# A nanobody against an alanine acetyltransferase

The target is an alanine acetyltransferase from Paenibacillaceae, or possibly one domain of it.

Target sequence: MQMLDQRVYVRFPEEADAEQLTGMFKRNREFFEKFSPTNPDEFYTEEQQLQMIKKSNADRAEDRKYDFIVCHMADDRIIGNVGLSFVVRGPLQCCMIGYCLDQDYNGKGYMTEAVKQVVRYAFEELKFHRITGEASPRNPGSMRVLENAGFHKEGIAQSNVKINGVWEDHQVLAIINPSERS

Starting nanobody: QVQLQESGGGLVQAGGSLRLSCAASGRTSSISTTGWFRQAPGKEREFVAAILRSGDSTYDADSVKGRFAISRDNAKNTVYLQMNSLKPEDTAVYYCAASRSIAGYRRAEDYDYWGQGTQVTVSS

Folding the sequences together gives this model.
């Protein structure tokens, strides 16, 4: 994967990012709530975003969760995030990927590029064997991101997540570390 | 934009030591990974060592493991390469490189910014 051809990059969040992250979440609140559980109003404050960044750094140090911000290459603007959660080691060596993208950057393949970078880091540096993702059938764009990044479908998680009062099915997808197959 | 300036190269006898420095300026807060590469005449540029911004994750090429150590001083925005037990085969131009991305560190194409290089010559 060559940096010269990429339009986005991923990095760990820093405390100075709190203001931009707050702004991104505020302007995308209605869009993100269509397909995800709602956040409390406090989530949309700079103070809460700063605390979440501090927790993110602590969780990473303990191998519990890995949060990445997605930045636009041309101007370093924060345009989204990707997370690796539900980390399980031992014989499983697995985690689950989730992500969101600023609606102004949809439809350009940016999140696919970011997911590929996070998957590369997860396999090469964190030594995960397997990464899963779950996508709502109501959000085919999110499913397409995972498929374009090399994830394959593994079935339907029935009644998986309660969103706006309704339990919804999710498509389960996964990707396997090619250096550890067989 | 980020600018990188190497220093500390020179001529040293086999078995000796040098410390290279890579001072970063500009938007240094955007740097996630800093690495050292080297290129001997007629050879491809090769990975030597890398350090993540956290400071606790470092990586070395097998050819230098146990002899070279990468470190950083965040207050000075400077990354160091301590080179001990130098051998004639370590003779090369050493390049500092930096990446905004956390993805990858071993390949030259993983890096966005490059210094001009500093010559290290190890005489027998």
């Amino acid at each position: 994967m060559q940096m010269l051809d990429q339009r986005v990059y991923v990095r760990f969040p820093e405390e100075a990012d709190a203001e931009q992250l707050t702004g991104m979440f505020k302007r995308n609140r209605e869009f993100f709530e269509k397909f995800s559980p709602t956040n409390p109003d406090e989530f949309y404050t700079e103070e809460q975003q700063l605390q979440m960044i501090k927790k993110s750094n602590a969780d990473r140090a303990e191998d519990r969760k890995y949060d990445f911000i997605v930045c636009h290459m041309a101007d370093d603007r924060i345009i989204g995030n990707v997370g690796l959660s539900f980390v399980v080691r031992g014989p499983l060596q697995c985690c689950m990927i989730g992500y969101c993208l600023d609606q102004d950057y949809n439809g350009k393949g940016y999140m696919t590029e970011a997911v590929k970078q996070v998957v590369r880091y997860a396999f090469e540096e964190l030594k995960f064997h397997r990464i899963t993702g779950e996508a709502s059938p109501r959000n085919p764009g999110s499913m397409r991101v995972l498929e374009n990044a090399g994830f394959h479908k593994e079935g339907i998680a029935q009644s998986n997540v309660k969103i706006n009062g309704v339990w919804e099915d999710h498509q389960v997808l996964a990707i396997i570390n090619p250096s550890e197959r067989s | 934009q980020v600018q990188l300036q190497e220093s500390g190269g020179g001529l040293v006898q086999a078995g000796g030591s040098l410390r290279l420095s890579c001072a970063a300026s500009g938007r240094t807060s955007s740097i996630s990974t800093t690495g050292w590469f080297r290129q001997a005449p007629g050879k491809e540029r090769e990975f030597v060592a890398a350090i993540l911004r956290s400071g606790d994750s470092t990586y070395d090429a097998d050819s230098v493991k146990g002899r070279f150590a990468i470190s950083r001083d965040n207050a000075k925005n400077t990354v160091y390469l301590q080179m001990n037990s130098l051998k004639p085969e370590d003779t090369a131009v050493y390049y500092c490189a930096a990446s905004r991305s956390i993805a990858g560190y071993r390949r030259a194409e993983d890096y966005d910014y490059w210094g001009q290089g500093t010559q290290v010559t190890v005489s027998s």

The site includes a target strand carrying Tyr9, Val10 and Arg11, loops carrying Phe12, Glu14, Met73 and Asp76, and a helical face with Gln117, Arg120, Tyr121, Glu124 and Glu125. Numbering runs sequentially along each chain and follows no antibody scheme.

The nanobody meets this site mainly through CDR3, where its Ile102 pairs backbone to backbone with target Val10 and packs against target Val10, Arg11, Phe12, Phe68 and Tyr121. All structures and binding effects here are predicted by computation, not measured. Each mutant is built from, and compared with, the best design so far.

## A103F and D112A

With A103F and D112A, the modelled interface deteriorates sharply, and the starting design stays. In CDR3, Ala103 rests against target Gln117, while Asp112 only grazes target Met3 and Met73. The mutant has no reliable pose. A phenyl ring may be hard to accommodate in place of a methyl group, but the two changes cannot be separated.

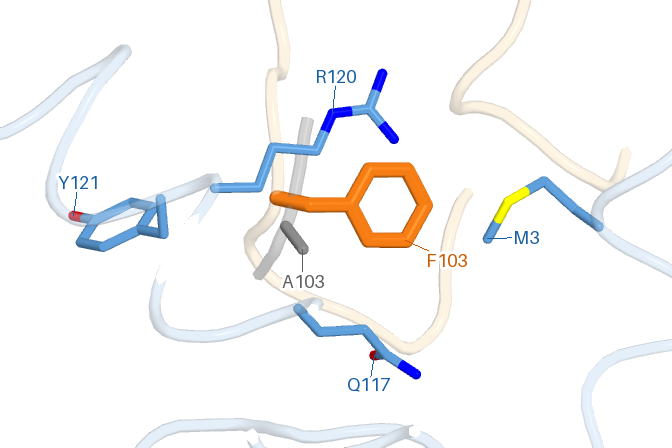
A103F near target Gln117, Arg120 and Tyr121, with the old side chain gray, the new one orange and target residues blue. Each close-up shows one of several predicted models, with close polar atoms joined by dashes; the text goes by what most predictions agree on, which may be fewer bonds.

## R53N and R100F

The modelled interface deteriorates greatly under R53N and R100F, so both are dropped. Arg53 in CDR2 forms a salt bridge with target Glu14. Arg100 in CDR3 lies against target Tyr9 and Met73, hydrogen bonds to the Met73 backbone and pairs with target Asp76. Neither replacement carries a charge, which may explain why the mutant cannot be placed with confidence.

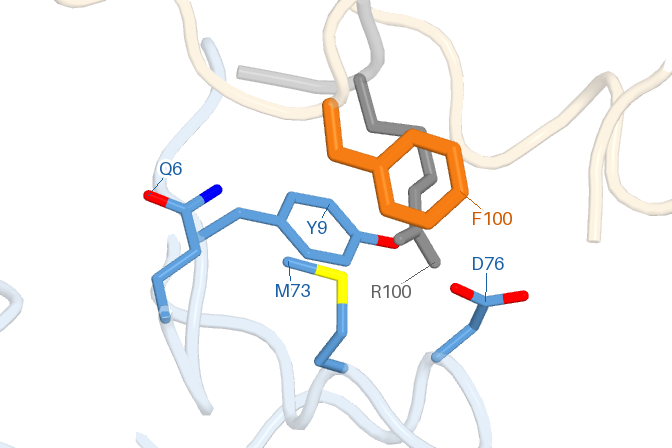
R100F beside target Tyr9, Met73 and Asp76.

## D110E

D110E leaves the modelled interface about the same and is not retained. The longer acid in CDR3 keeps the salt bridge to target Arg120 and adds a hydrogen bond to target Gln6, while binder Arg106 gains a salt bridge to target Glu125. Extra polar contacts need not bring a net gain, perhaps because they replace interactions with water.

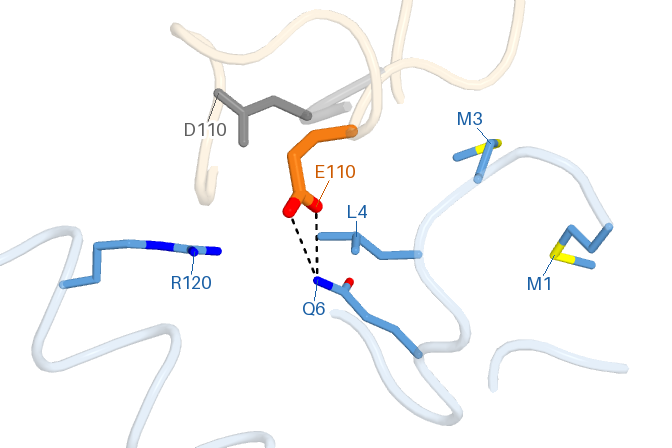
D110E with target Met3, Gln6 and Arg120.

## G104R

G104R makes the modelled interface deteriorate severely and is discarded. Gly104 in CDR3 only brushes target Arg120, and the mutant yields no dependable pose. Plausibly, a long, positive side chain is crowded here or repelled by that target arginine.

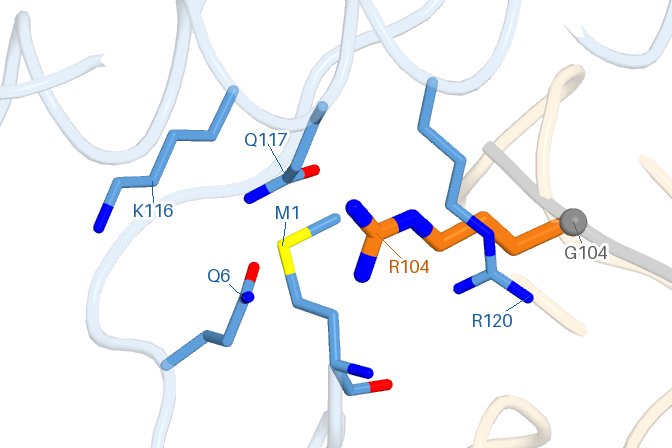
G104R laid onto the earlier design's pose, near target Lys116, Gln117 and Arg120.

## G104S

With G104S, the modelled interface is essentially unchanged, so glycine stays. Serine makes the same glancing contact with target Arg120. The position evidently accepts a small side chain, which suggests that arginine's difficulty comes from size or charge more than from losing glycine's flexibility.

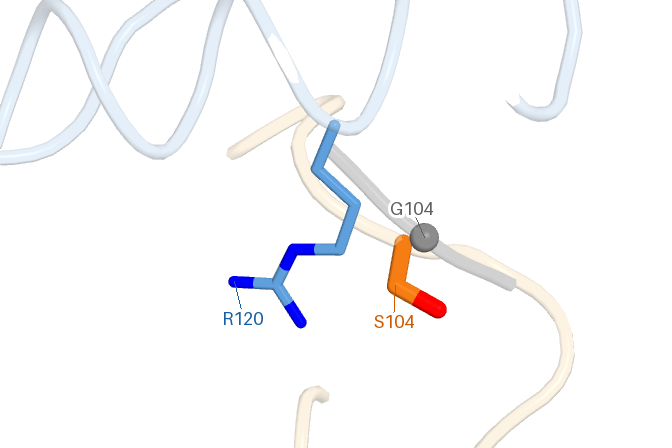
G104S next to target Arg120.

## E109Q

The modelled interface holds steady under E109Q, which is not adopted. Glutamate and glutamine at this CDR3 position both just skim target Met3, so the negative charge appears to contribute little.

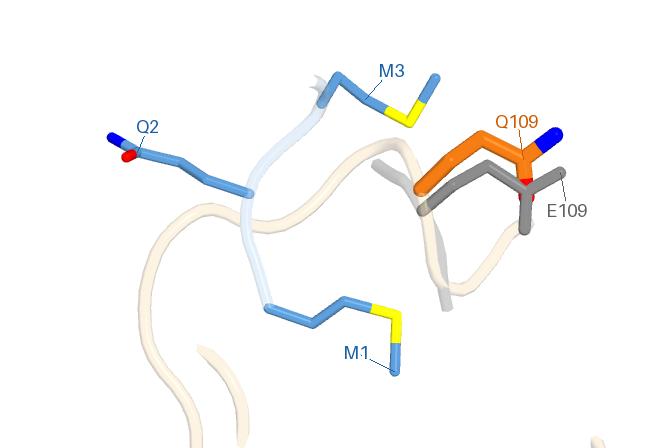
E109Q near target Met1, Gln2 and Met3.

## R53K and D110E

Together, R53K and D110E improve the modelled interface and give a new best design so far. Binder Lys53 keeps the salt bridge to target Glu14 and also packs against it, while Glu110 preserves the pairing with target Arg120.

Elsewhere, binder Leu52 meets target Phe12, binder Tyr59 hydrogen bonds to target Tyr121, and binder Arg106 settles against target Glu125, although Ile102 in CDR3 loses its packing with target Tyr121. Since D110E alone makes little difference, the gain probably depends on lysine, by itself or in combination with the glutamate.

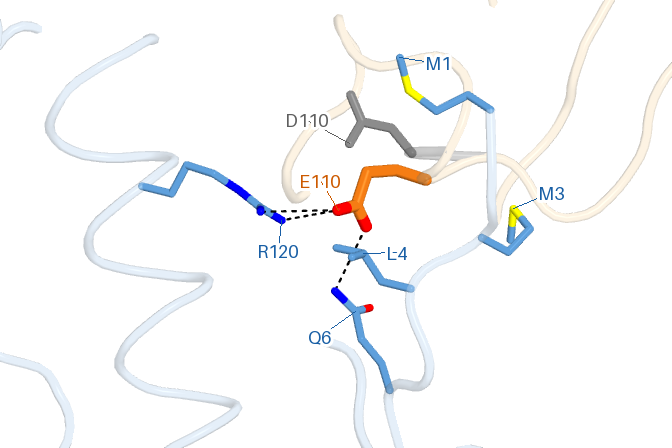
D110E alongside target Met3, Gln6 and Arg120.

## R100Y and S101T

Under R100Y and S101T, the modelled interface deteriorates steeply, and neither is kept. Tyrosine cannot reproduce the salt bridge from binder Arg100 to target Asp76. Binder Ser101 lies against target Tyr9 and hydrogen bonds to the backbone of target Val10, an arrangement that threonine's extra methyl might disturb. With no trustworthy pose for the mutant, either explanation remains possible.

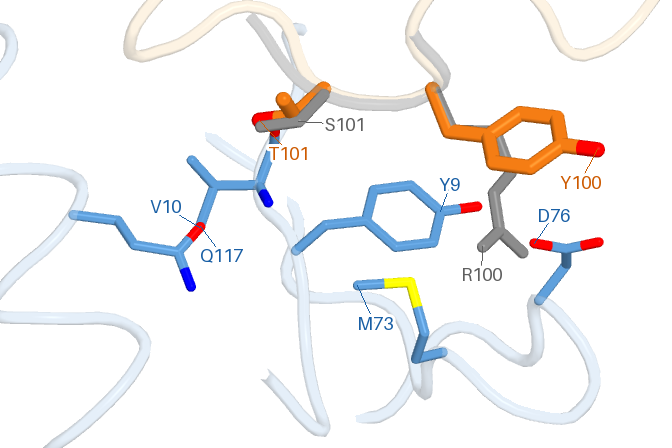
R100Y and S101T laid onto the earlier design's pose, with target Tyr9, Val10, Met73 and Asp76.

## Y105I

Y105I improves the modelled interface greatly and is carried forward. Tyr105 in CDR3 packs against target Tyr121 and Glu125 and hydrogen bonds to the latter. Isoleucine keeps the packing without the hydrogen bond, and Ser54 in CDR2 now touches target Phe12 and hydrogen bonds to target Arg60. A more compact hydrophobic side chain may let the rest of the nanobody sit better, outweighing the lost bond.

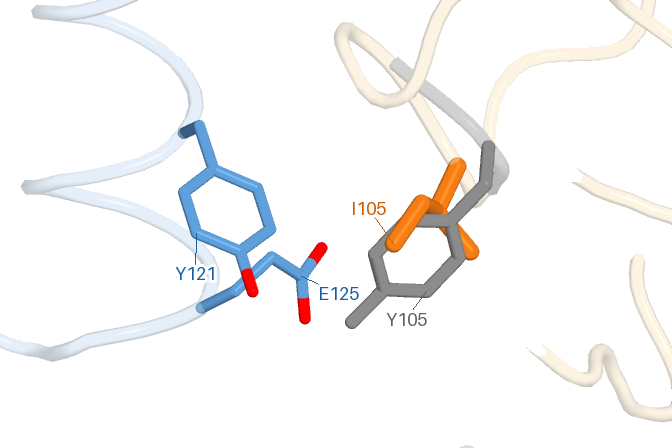
Y105I facing target Tyr121 and Glu125.

## L52A

The modelled interface improves with L52A, which joins the best design so far. Alanine at this CDR2 position still contacts target Phe12, as leucine does, and binder Tyr59 gains packing against target Tyr121. A methyl group seems sufficient here, and trimming the side chain may allow the two tyrosines to approach each other.

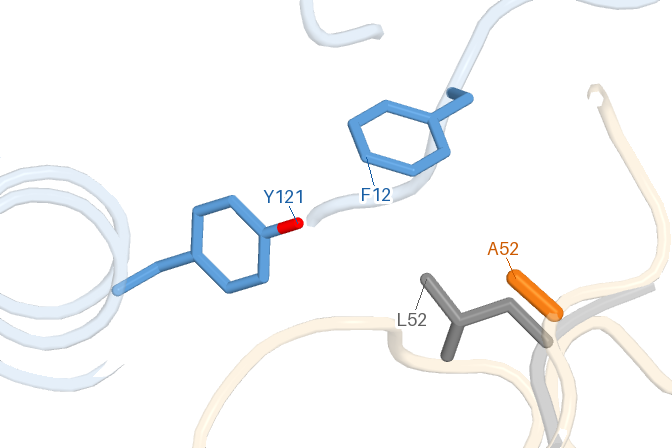
L52A with target Phe12 and Tyr121.

## S101F and I105N

Combining S101F with I105N causes the modelled interface to deteriorate, so both are set aside. Binder Phe101 spreads across target Met3, Gln6, Tyr9, Met73 and Gln117, but lacks serine's hydrogen bond to the target's Val10 backbone. Binder Ile105 by now only grazes target Glu125, and asparagine there makes no lasting contact.

The pose shifts. Binder Tyr59 trades its hold on target Tyr121 for a hydrogen bond to Glu125, binder Lys53 loses its packing with target Glu14, and binder Ala103 meets target Arg120. The new contacts apparently fail to repay the disruption to CDR2, though neither change can be blamed alone.

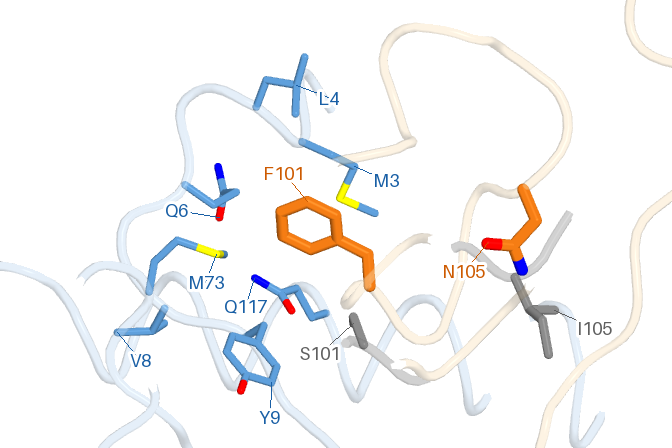
S101F and I105N, with target Met3, Gln6, Tyr9, Met73 and Gln117.

## R100F and I102E

With R100F and I102E, the modelled interface deteriorates, and the pair is rejected. Binder Phe100 still lies against target Tyr9 and Met73 but loses arginine's hydrogen bond and salt bridge. Binder Glu102 keeps the backbone pairing and the contacts with target Arg11 and Phe12, adding a hydrogen bond to the Phe12 backbone, yet no longer packs against target Val10, Phe68 or Tyr121.

As the nanobody shifts, CDR1 gains hydrogen bonds to target Met73 and Asp76, but binder Lys53, Tyr59 and Ser101 lose packing, and the lysine nears the like charge of target Arg11. Removing a paired charge and placing a new one in a hydrophobic patch could both contribute.

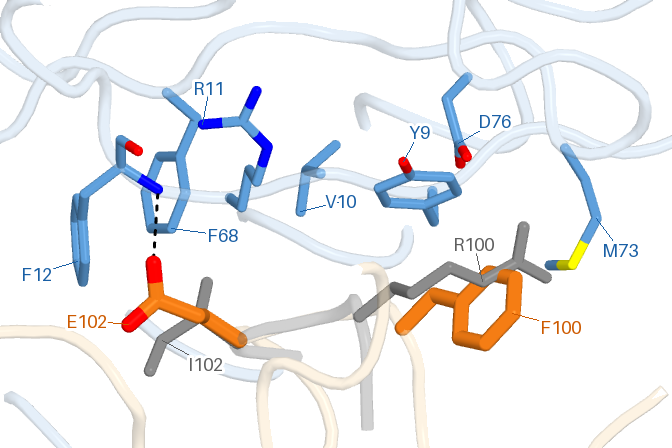
I102E and R100F among target Tyr9, Val10, Phe12, Phe68, Met73 and Asp76.

## I105Y

I105Y makes the modelled interface deteriorate sharply, so isoleucine stays. The restored tyrosine packs against target Tyr121 and Glu125 and hydrogen bonds to Glu125, which isoleucine scarcely reaches. These contacts do not explain the result, but the preference for isoleucine now holds with either leucine or alanine at binder position 52.

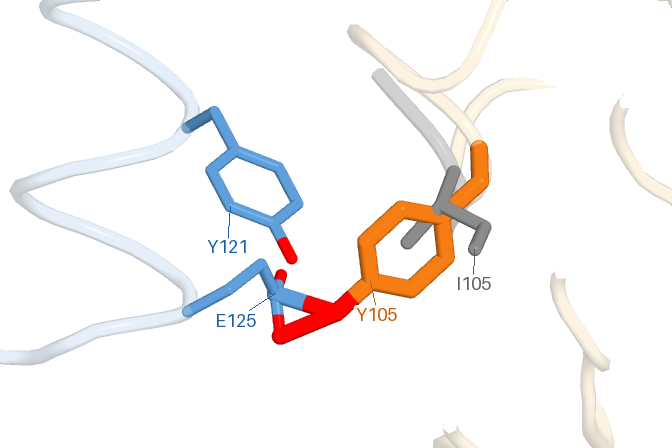
I105Y beside target Tyr121 and Glu125.

## D112R

D112R has little effect on the modelled interface and is not kept. Binder Asp112 has no persistent target contact at this stage, whereas arginine reaches target Met3. Tolerance of a full charge reversal suggests a peripheral position.

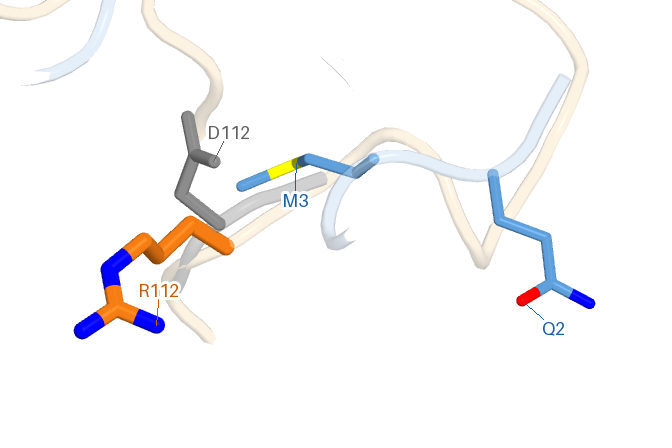
D112R near target Gln2 and Met3.

## Y59L and A103F

The modelled interface deteriorates heavily with Y59L and A103F, and both are discarded. Binder Tyr59 hydrogen bonds to target Tyr121 and packs against it and Glu125; leucine, shorter and without a hydroxyl, merely brushes Glu125. Binder Phe103 retains alanine's contact with target Gln117 and extends to Arg120. Losing the tyrosine is a plausible cause, but both mutants containing A103F fare very poorly, so the added ring may also matter.

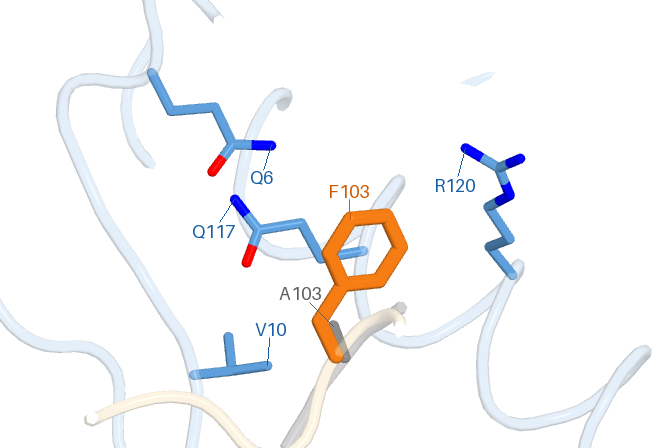
A103F with target Gln6, Val10, Gln117 and Arg120.

## E109D

After E109D, the modelled interface is much as before, and glutamate remains. Binder Glu109 lightly touches target Gln2, while aspartate skims both Gln2 and Met3. As with glutamine earlier, little seems to depend on this side chain.

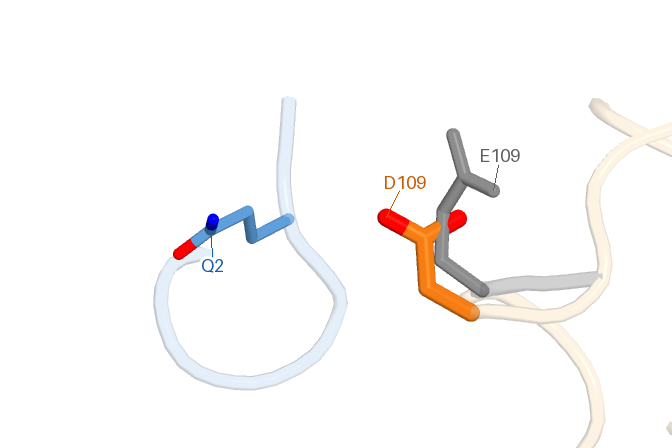
E109D next to target Gln2.

## R107L

R107L leaves the modelled interface roughly level and is not adopted. Arg107 in CDR3 pairs with target Glu124 but also sits near the positive target Arg120. Leucine removes both attraction and repulsion, only grazing Arg120, and binder Glu110 loses its salt bridge to that residue. The gains and losses may cancel.

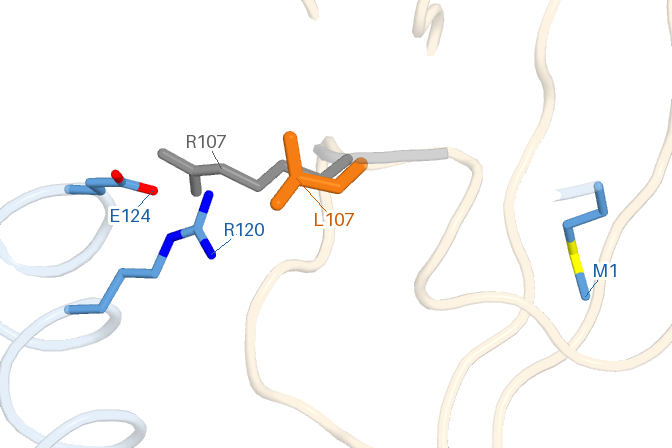
R107L near target Arg120 and Glu124.

## R106L

With R106L, the modelled interface deteriorates greatly, so arginine is retained. Arg106 in CDR3 both lies against target Glu125 and forms a salt bridge with it, whereas leucine hardly reaches it. This single change suggests that arginine's length and positive charge matter here.

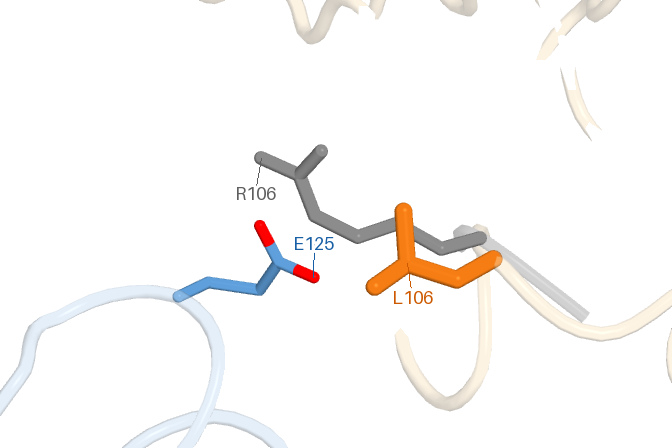
R106L facing target Glu125.

## The final design and what the target wants

The best design overall carries L52A, R53K, Y105I and D110E. Its modelled interface is greatly improved over the start and is predicted with confidence.

Final nanobody: QVQLQESGGGLVQAGGSLRLSCAASGRTSSISTTGWFRQAPGKEREFVAAIAKSGDSTYDADSVKGRFAISRDNAKNTVYLQMNSLKPEDTAVYYCAASRSIAGIRRAEEYDYWGQGTQVTVSS

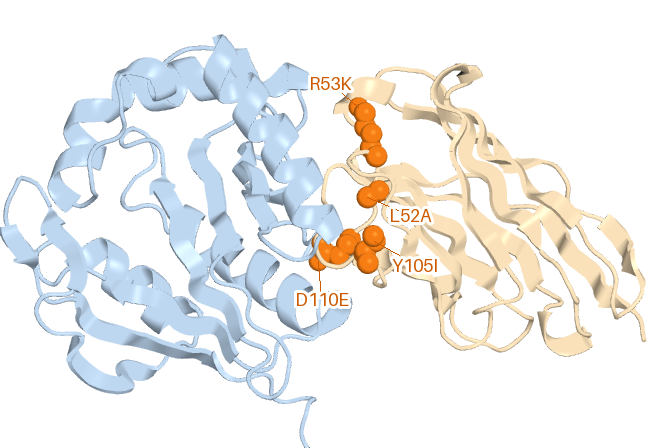
The final complex, with the target pale blue, the binder pale orange and the side chains that differ from the start as orange spheres.

The predictions favor a CDR3 anchored along the target's strand. Binder Arg100 combines packing against target Tyr9 and Met73 with a salt bridge to Asp76, the small Ser101 hydrogen bonds to target Val10, and the hydrophobic Ile102 sits among target Val10, Phe12, Phe68 and Tyr121. Alanine at binder position 103 suits target Gln117, and tyrosine at 59 offers target Tyr121 a ring and a hydroxyl. All these preferences are inferred from contacts and paired changes.

Single changes give firmer support for arginine at binder position 106, opposite target Glu125, for alanine over leucine at 52, beside target Phe12, and for isoleucine over tyrosine at 105. Lysine at 53 and glutamate at 110 are favored together, matching target Glu14 and Arg120. Binder positions 107, 109 and 112 tolerate the single changes tried.

The predictions argue against replacing a small residue at binder position 104 with arginine and against removing the charge at 106. Less directly, they disfavor neutral residues at 53 or 100, large rings at 101 or 103, and an acid at 102. On this target, a smaller side chain can be favored even when a larger one makes more contacts.